User: The target is glutaredoxin 2 from Caballeronia: MTEEGAPFVLYGRAWCHLCEDMRAELEPIAKRFGVGIQWIDIDEDPLLDARYNERVPVLMLDGIELCHYRLDRDAVHAALRQRRP
The starting design is this 83-residue minibinder: SRELEEMIREAERLLEEAPDNPELREQIRKLLEEIRRLLREVREGEGRSPEERRRLRQMTKQYRAEVRYYREEVERERRRNNN

Predicted structure:
């Protein structure tokens, strides 16, 4: 489910509908490009809760925020292309 | 309870006001369904642990932020369509 050090990091909460939707949309793209996803539940770390609070889901790639609330497929694909070559 | 009921009414209003954007409307509908589910859970709860009460408060807080987000999205879409 989660891979420490994975290039994608998805901050979310266990009960979060938007978080589940973003994860479900991201998984097939990540799989196609061979890139792992680390899922982080911000309710388990007070510092992460303070940083991300009601902004989840937040999607990072290599430490750079690509989108939040809803998956931006164009941003994800653009970032993946820059990452590969 | 009272806050969740207000959020449901706002989400219902957003669906009525939303432009012809099937994806946006579906996302608001899903949020509305989740808030309704949370309200039912709140009303049915007896003997809740402190941890469960905290979870429900966090869910309410998050859904309030999402309603605000979709309010802004609907307003943005309506301005674009009013040209």
């Amino acid at each position: 489910m989660t891979e420490e050090g994975a290039p994608f990091v998805l901050y979310g909460r266990a009960w979060c509908h938007l978080c589940e939707d973003m994860r479900a949309e991201l998984e097939p793209i990540a799989k196609r490009f061979g890139v792992g996803i680390q899922w982080i539940d911000i309710d388990e770390d007070p510092l992460l809760d303070a940083r991300y609070n009601e902004r989840v889901p937040v999607l990072m790639l290599d430490g750079i925020e690509l989108c939040h609330y809803r998956l931006d497929r164009d941003a994800v694909h653009a970032a993946l292309r820059q990452r590969r070559p | 309870s009272r806050e969740l009921e207000e959020m449901i009414r706002e989400a219902e209003r957003l669906l009525e006001e939303a432009p012809d954007n099937p994806e946006l409307r579906e996302q608001i509908r899903k949020l509305l369904e989740e808030i309704r589910r949370l309200l039912r859970e709140v009303r049915e709860g007896e003997g809740r642990s402190p941890e469960e009460r905290r979870r429900l408060r966090q869910m309410t807080k998050q859904y309030r932020a999402e309603v605000r987000y979709y309010r802004e999205e609907v307003e943005r879409e309506r301005r674009r369509n009013n040209n």
Where do they meet?

Advisor: The site spans the target's R13 to L18, its D43, D49, N53, E54 and V56, and its Y69 and R70. Binder helix 3 supplies most contacts: R55, M59 and Q62 lie against target W15, K61, Q62 and A65 against E54, E66 against L18, and Y69 against the target's own Y69. From helix 2, Q27 meets target R70 and E34 meets H17. All structures and binding outcomes here are computed, not measured.

User: Does A65S+Y69F improve predicted binding, or is it a liability?

Advisor: It's a predicted liability. Binder S65 hydrogen-bonds to target E54, where alanine simply rested, but binder Q62 loses touch with E54. F69 still meets target Y69, minus a hydroxyl. Either substitution could be responsible, and the starting sequence remains the working design.

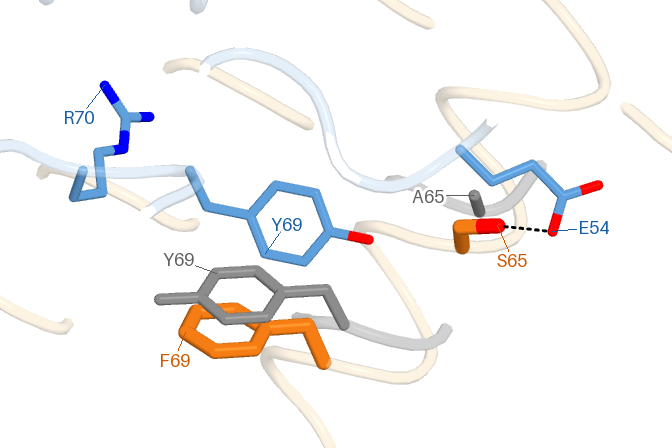
A65S+Y69F near target E54, Y69 and R70, with old side chains gray, new ones orange and target residues blue. Only one of the repeated predictions is pictured each time, with dashes for its possible hydrogen bonds; the text follows the consensus of the predictions, so the two can differ.

User: I'm curious whether Q58E+A65G leaves the target bound more firmly.

Advisor: No, much less firmly in the prediction, which finds no reliable pose. Binder Q58 only grazed target R13, W15 and D49, so glutamate might bring repulsion from D49. Glycine removes the methyl that met target E54 and tends to destabilize helices. Without a pose, both explanations are guesses.

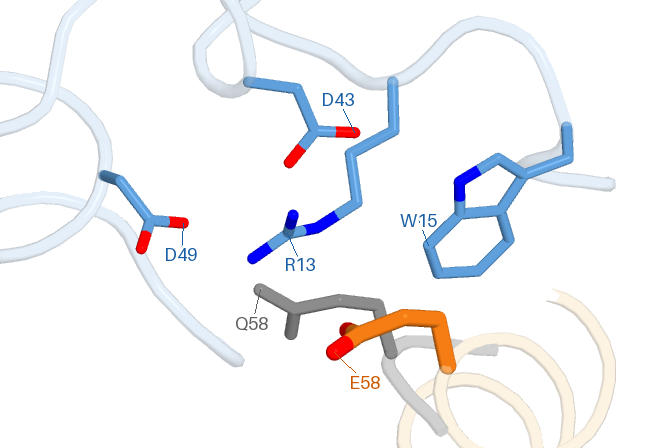
Q58E with target R13, W15, D43 and D49.

User: Any binding penalty from K61Y+E66D?

Advisor: Yes, a large predicted penalty, again with no trustworthy placement. Binder K61 lay against target E54, and E66 against L18. Tyrosine removes a positive charge beside an acidic residue and aspartate shortens the reach, so either might undermine the fit.

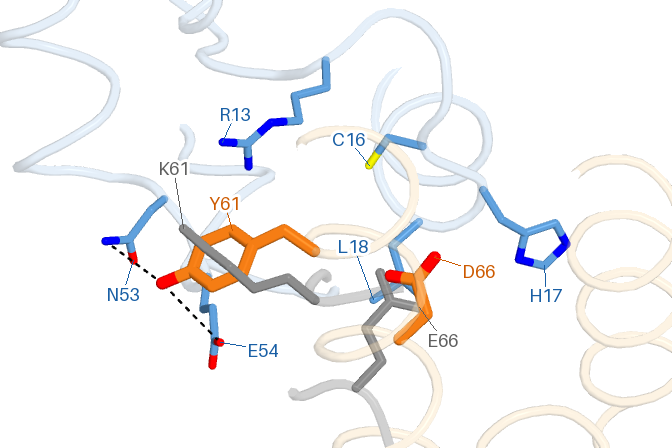
K61Y+E66D with target R13, H17, L18 and E54.

User: Would A65I+N83Q outcompete the working design for the target?

Advisor: Plausibly it would, as modelled, and it becomes the working design. Binder I65 offers target E54 more nonpolar surface than alanine did. Binder K61 gains a salt bridge to target D49 and a hydrogen bond to N53, though it nears the like-charged R13, while binder Q62 loses its contacts with W15, E54 and V56. Position 83 stays off the interface, making isoleucine the likelier cause.

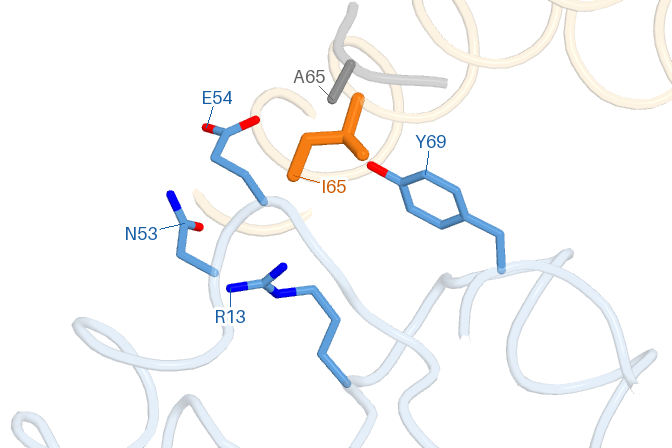
A65I with target R13, N53, E54 and Y69.

User: Is Q27R+M59F expected to help binding or hinder it?

Advisor: It's expected to hinder it badly. Binder Q27 only brushed target R70; arginine forms a salt bridge with target D21 but brings positive charge near R70. F59 still lies against target W15, yet binder R55 loses that contact and E66 loses a hydrogen bond to H17. A rigid ring may fit here less easily than flexible methionine, though this pair can't settle that.

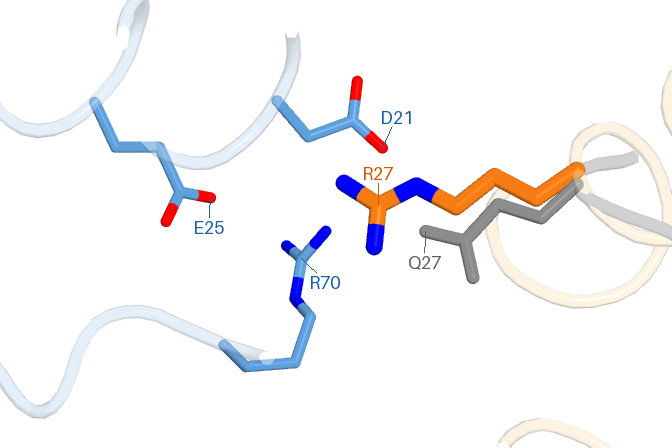
Q27R with target D21, E25 and R70.

User: Does E34R+Y69F hold the target more firmly than the working design does?

Advisor: No, far less firmly, by prediction. Binder R34 stays against target H17 and adds a salt bridge to E20, and F69 keeps the tyrosine's contacts with target L18, Y69 and R70. Despite new hydrogen bonds elsewhere, binder K61 loses its links to target D49 and N53, which may outweigh the gains.

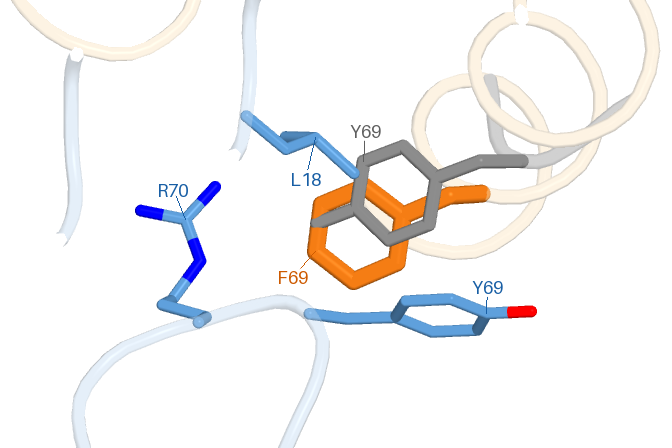
Y69F with target L18, Y69 and R70.

User: Does L31F+I65V carry a binding penalty?

Advisor: None; it's a predicted bonus, and this mutant becomes the working design. Binder V65 keeps the contact with target E54 using one carbon fewer. L31 skimmed target H17, whereas F31 has no lasting contact, and binder K61 loses its hydrogen bond to N53. The contacts don't explain the gain.

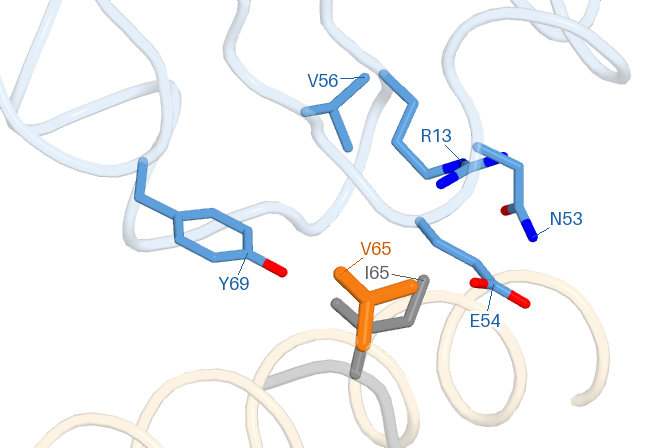
I65V with target R13, N53, E54, V56 and Y69.

User: Would Q27R+R68K beat the working design to the target?

Advisor: Yes, the predictions suggest so, and both substitutions are carried forward. Binder position 68 trades a salt bridge with target E54 for a hydrogen bond to target Y69. Binder R27 replaces a hydrogen bond to target R70 with a like-charge approach, and binder Y69 also loses its bond to R70. Those look like costs, so lysine may be the useful half. Evidently R27 can be tolerated, which turns suspicion toward M59F in the earlier pairing.

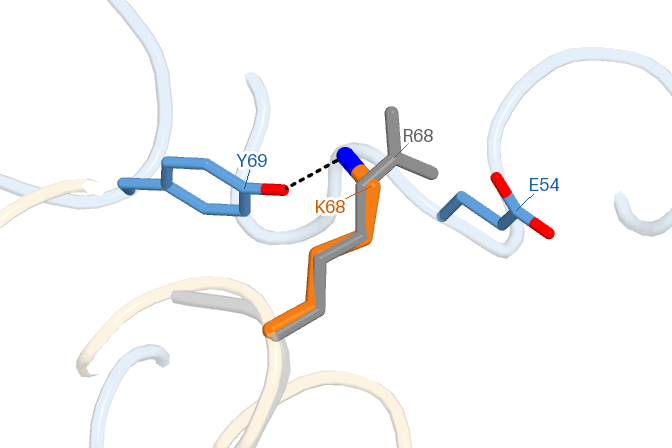
R68K with target E54 and Y69.

User: Is Q62N+K68R an improvement or a liability?

Advisor: A liability, as computed. Binder Q62 currently hydrogen-bonds to target R13 and nestles against R13, W15 and C16. The shorter asparagine keeps that packing but bonds to the backbone of A14 and W15 instead. R68 returns to target E54, abandoning target Y69, and binder E66 loses its bond to the H17 backbone. This fits a preference for lysine at 68 without isolating it.

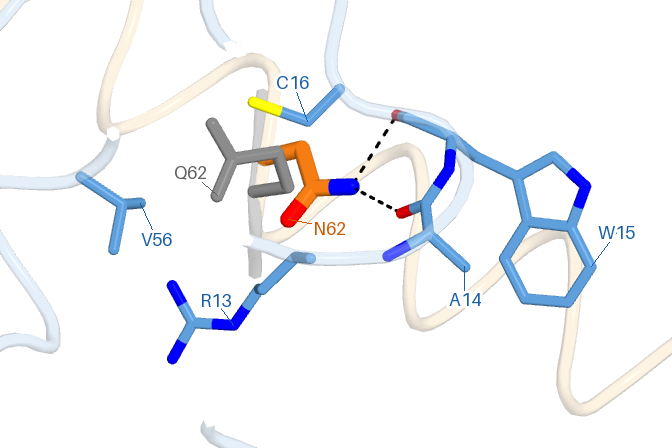
Q62N with target R13, A14, W15 and C16.

User: I'd like to know whether F31L+K68E gives a firmer hold.

Advisor: No, the predicted hold is much weaker. Binder position 31 only grazes target H17 either way. E68 loses the hydrogen bond to target Y69 and finds no other partner, while binder K61 loses its salt bridges to target D43 and D49. An added negative charge plausibly suits this acidic side of the site poorly.

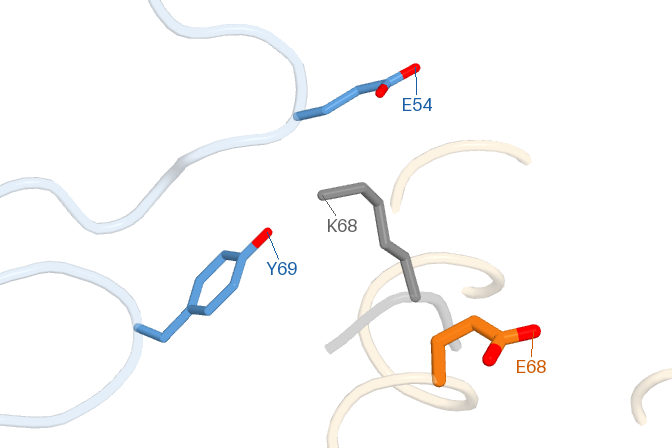
K68E with target E54 and Y69.

User: Any cost to binding from K68W+Y69V?

Advisor: Yes, a heavy modelled cost, and the pose shifts. Binder W68 makes no lasting contact where lysine bonded to target Y69. V69 still touches target L18, Y69 and R70, but with a much smaller side chain. Binder R55 leaves target W15 and K61 loses D43, so the disturbance travels along the helix.

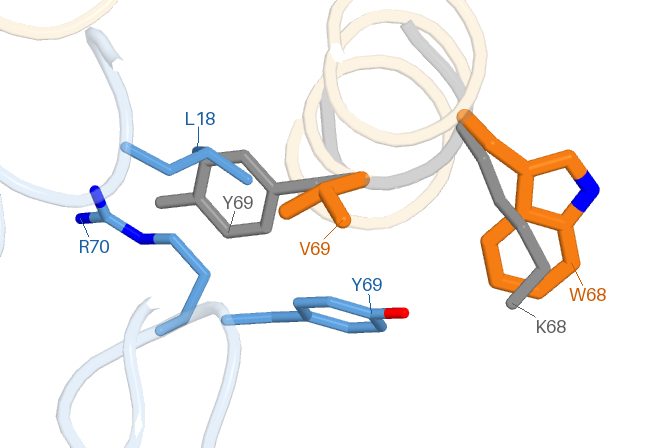
K68W+Y69V with target L18, Y69 and R70, the old binder overlaid on the new pose.

User: Would A18V+Y63Q outcompete the working design?

Advisor: No, it's predicted to lose. Binder position 18 is in a loop, off the interface before and after. Binder Y63 lay against target H17, and glutamine drops that contact. Binder E66 also loses packing and a hydrogen bond there, and K68 its bond to target Y69. The tyrosine may help organize the contacts around the histidine.

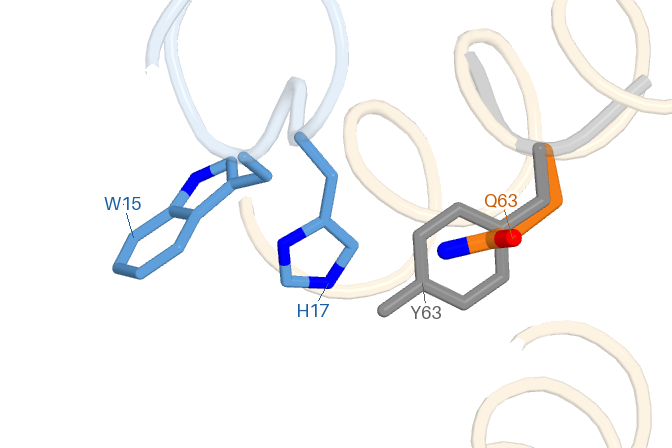
Y63Q with target W15 and H17.

User: Does R29E+V65I help binding or hurt it?

Advisor: It hurts greatly in the prediction. Binder I65 touches target N53 as well as E54, but binder K68 loses its bond to target Y69. Position 29 contacts the target in neither form. Isoleucine served in an earlier working design, so bulk alone is a doubtful explanation; the charge reversal might act through the binder's own fold.

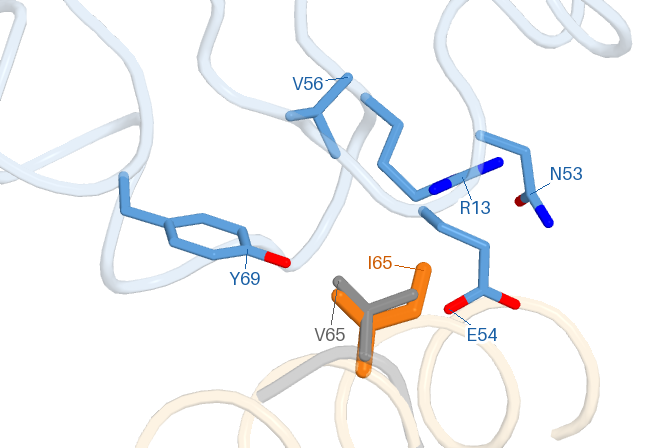
V65I with target N53, E54, V56 and Y69.

User: Is the target bound more firmly with E34T+M59F?

Advisor: No, much less firmly, as modelled. Binder E34 rested against target H17, which the shorter threonine hardly reaches. F59 stays on target W15, but binder Y63 loses its H17 contact, and E66 and K68 each lose a hydrogen bond. Either substitution could be loosening the hold on H17.

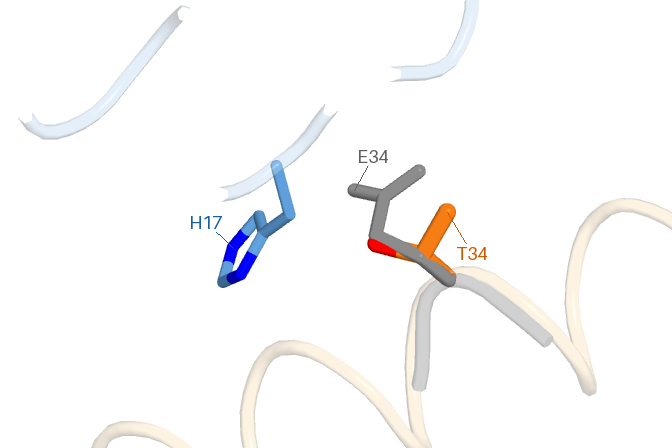
E34T with target H17, the old binder overlaid on the new pose.

User: Is there a penalty for M59F+Y63Q?

Advisor: Yes, a steep predicted one. Binder F59 again meets target W15, while Q63 swaps the H17 contact for a hydrogen bond to the W15 backbone, and binder E66 loses a bond to H17. Y63Q cost less when paired with A18V, and M59F has now fared very poorly with three different partners, which points to the phenylalanine.

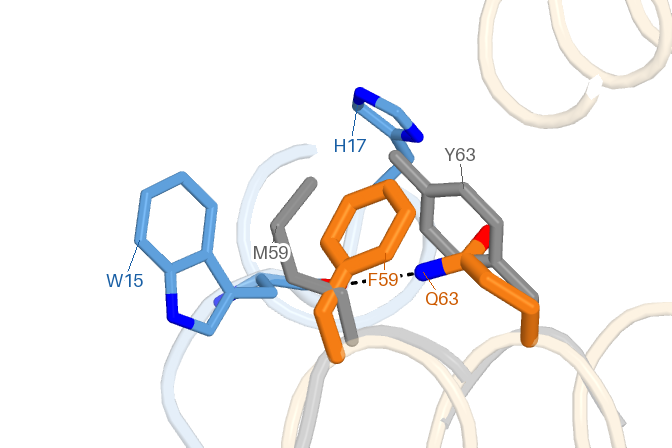
M59F+Y63Q with target W15 and H17.

User: Would Y63F+E66D win the target from the working design?

Advisor: Plausibly it would lose, going by the predictions. Binder E66 hydrogen-bonds to both the side chain and backbone of target H17 and touches L18; the shorter aspartate gives up the backbone bond and L18. Binder F63 and E34 both lose H17, hinting that the tyrosine's hydroxyl matters too, although the two substitutions can't be separated.

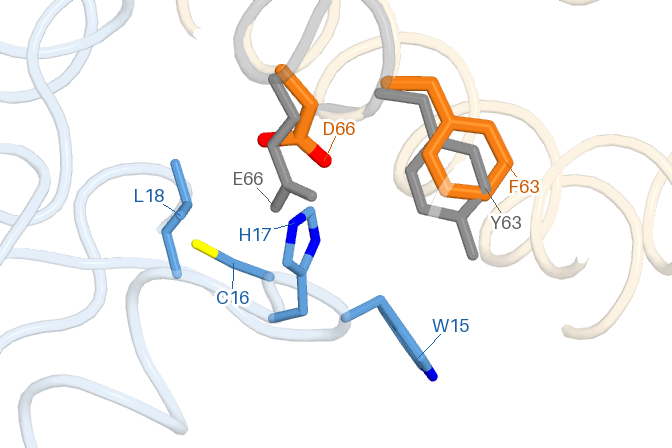
Y63F+E66D with target W15, C16, H17 and L18.

User: Is N21H+M59L an asset or a liability?

Advisor: A predicted liability. Binder position 21 sits in a loop and engages the target in neither form. L59 keeps the contact with target W15, yet binder Y63 and E66 lose contacts with H17. As with phenylalanine, touching W15 seems insufficient; unbranched methionine may let the neighboring residues settle better.

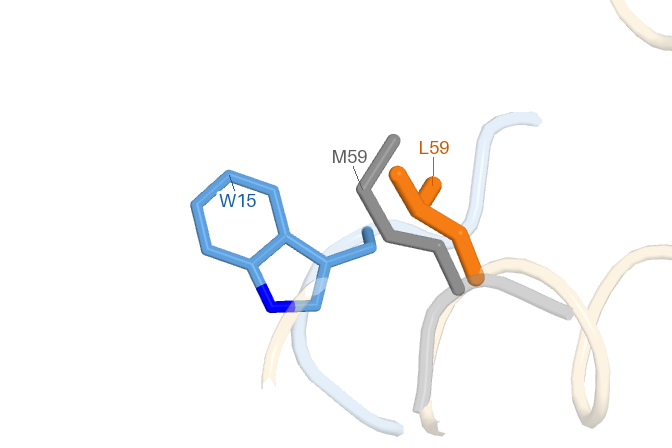
M59L with target W15.

User: Does F31Q+E72S tighten the hold on the target?

Advisor: No, it's computed to loosen it. Binder position 31 still only skims target H17, and S72 loses the glutamate's faint contact with target Y69. Binder K68 switches from target Y69 to a salt bridge with E54, and E66 gains a contact with C16. That switch may matter, but the contacts don't show which substitution causes it.

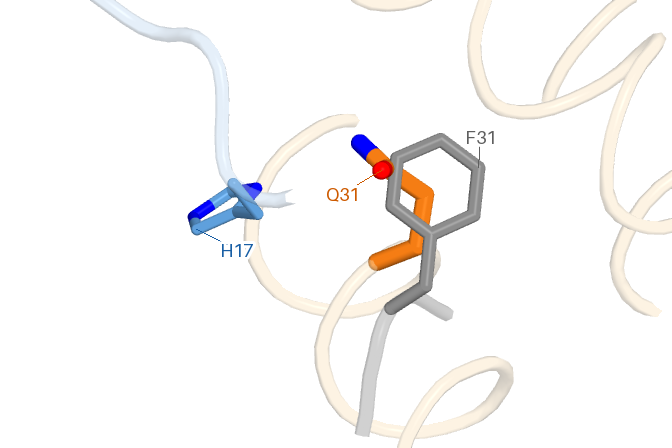
F31Q with target H17.

User: Which design comes out best overall?

Advisor: The working design, carrying Q27R+L31F+A65V+R68K+N83Q relative to the start. It has a confidently modelled interface and is predicted to bind far better than the starting design.
Its sequence is: SRELEEMIREAERLLEEAPDNPELRERIRKFLEEIRRLLREVREGEGRSPEERRRLRQMTKQYRVEVKYYREEVERERRRNNQ

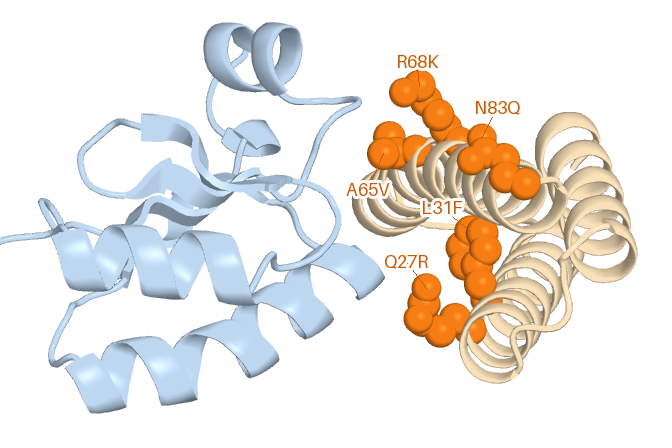
The final complex, with the target pale blue, the binder pale orange and side chains that differ from the start as orange spheres.

User: What does this target want from a binder?

Advisor: The predictions favor an interface carried by binder helix 3. Around target W15, they favor flexible methionine at 59, flanked by R55 and Q62, which also bonds to target R13. Around target H17, they favor tyrosine at 63 and the reach of glutamate at 34 and 66. The acidic patch suits lysine at 61, pairing with target D43 and D49, and a branched nonpolar residue at 65, valine in the best design, against E54. Lysine at 68 bonds to target Y69, while binder Y69 spans target L18, Y69 and R70.

The predictions argue against phenylalanine or leucine at 59, serine or glycine at 65, aspartate at 66, glutamate or tryptophan at 68, and replacing either tyrosine. Every mutant pairs two substitutions, so these preferences are inferences, best supported for avoiding M59F. A new salt bridge or hydrogen bond is no guarantee of better predicted binding, especially when it comes at the expense of the contacts with target H17, D43 or D49.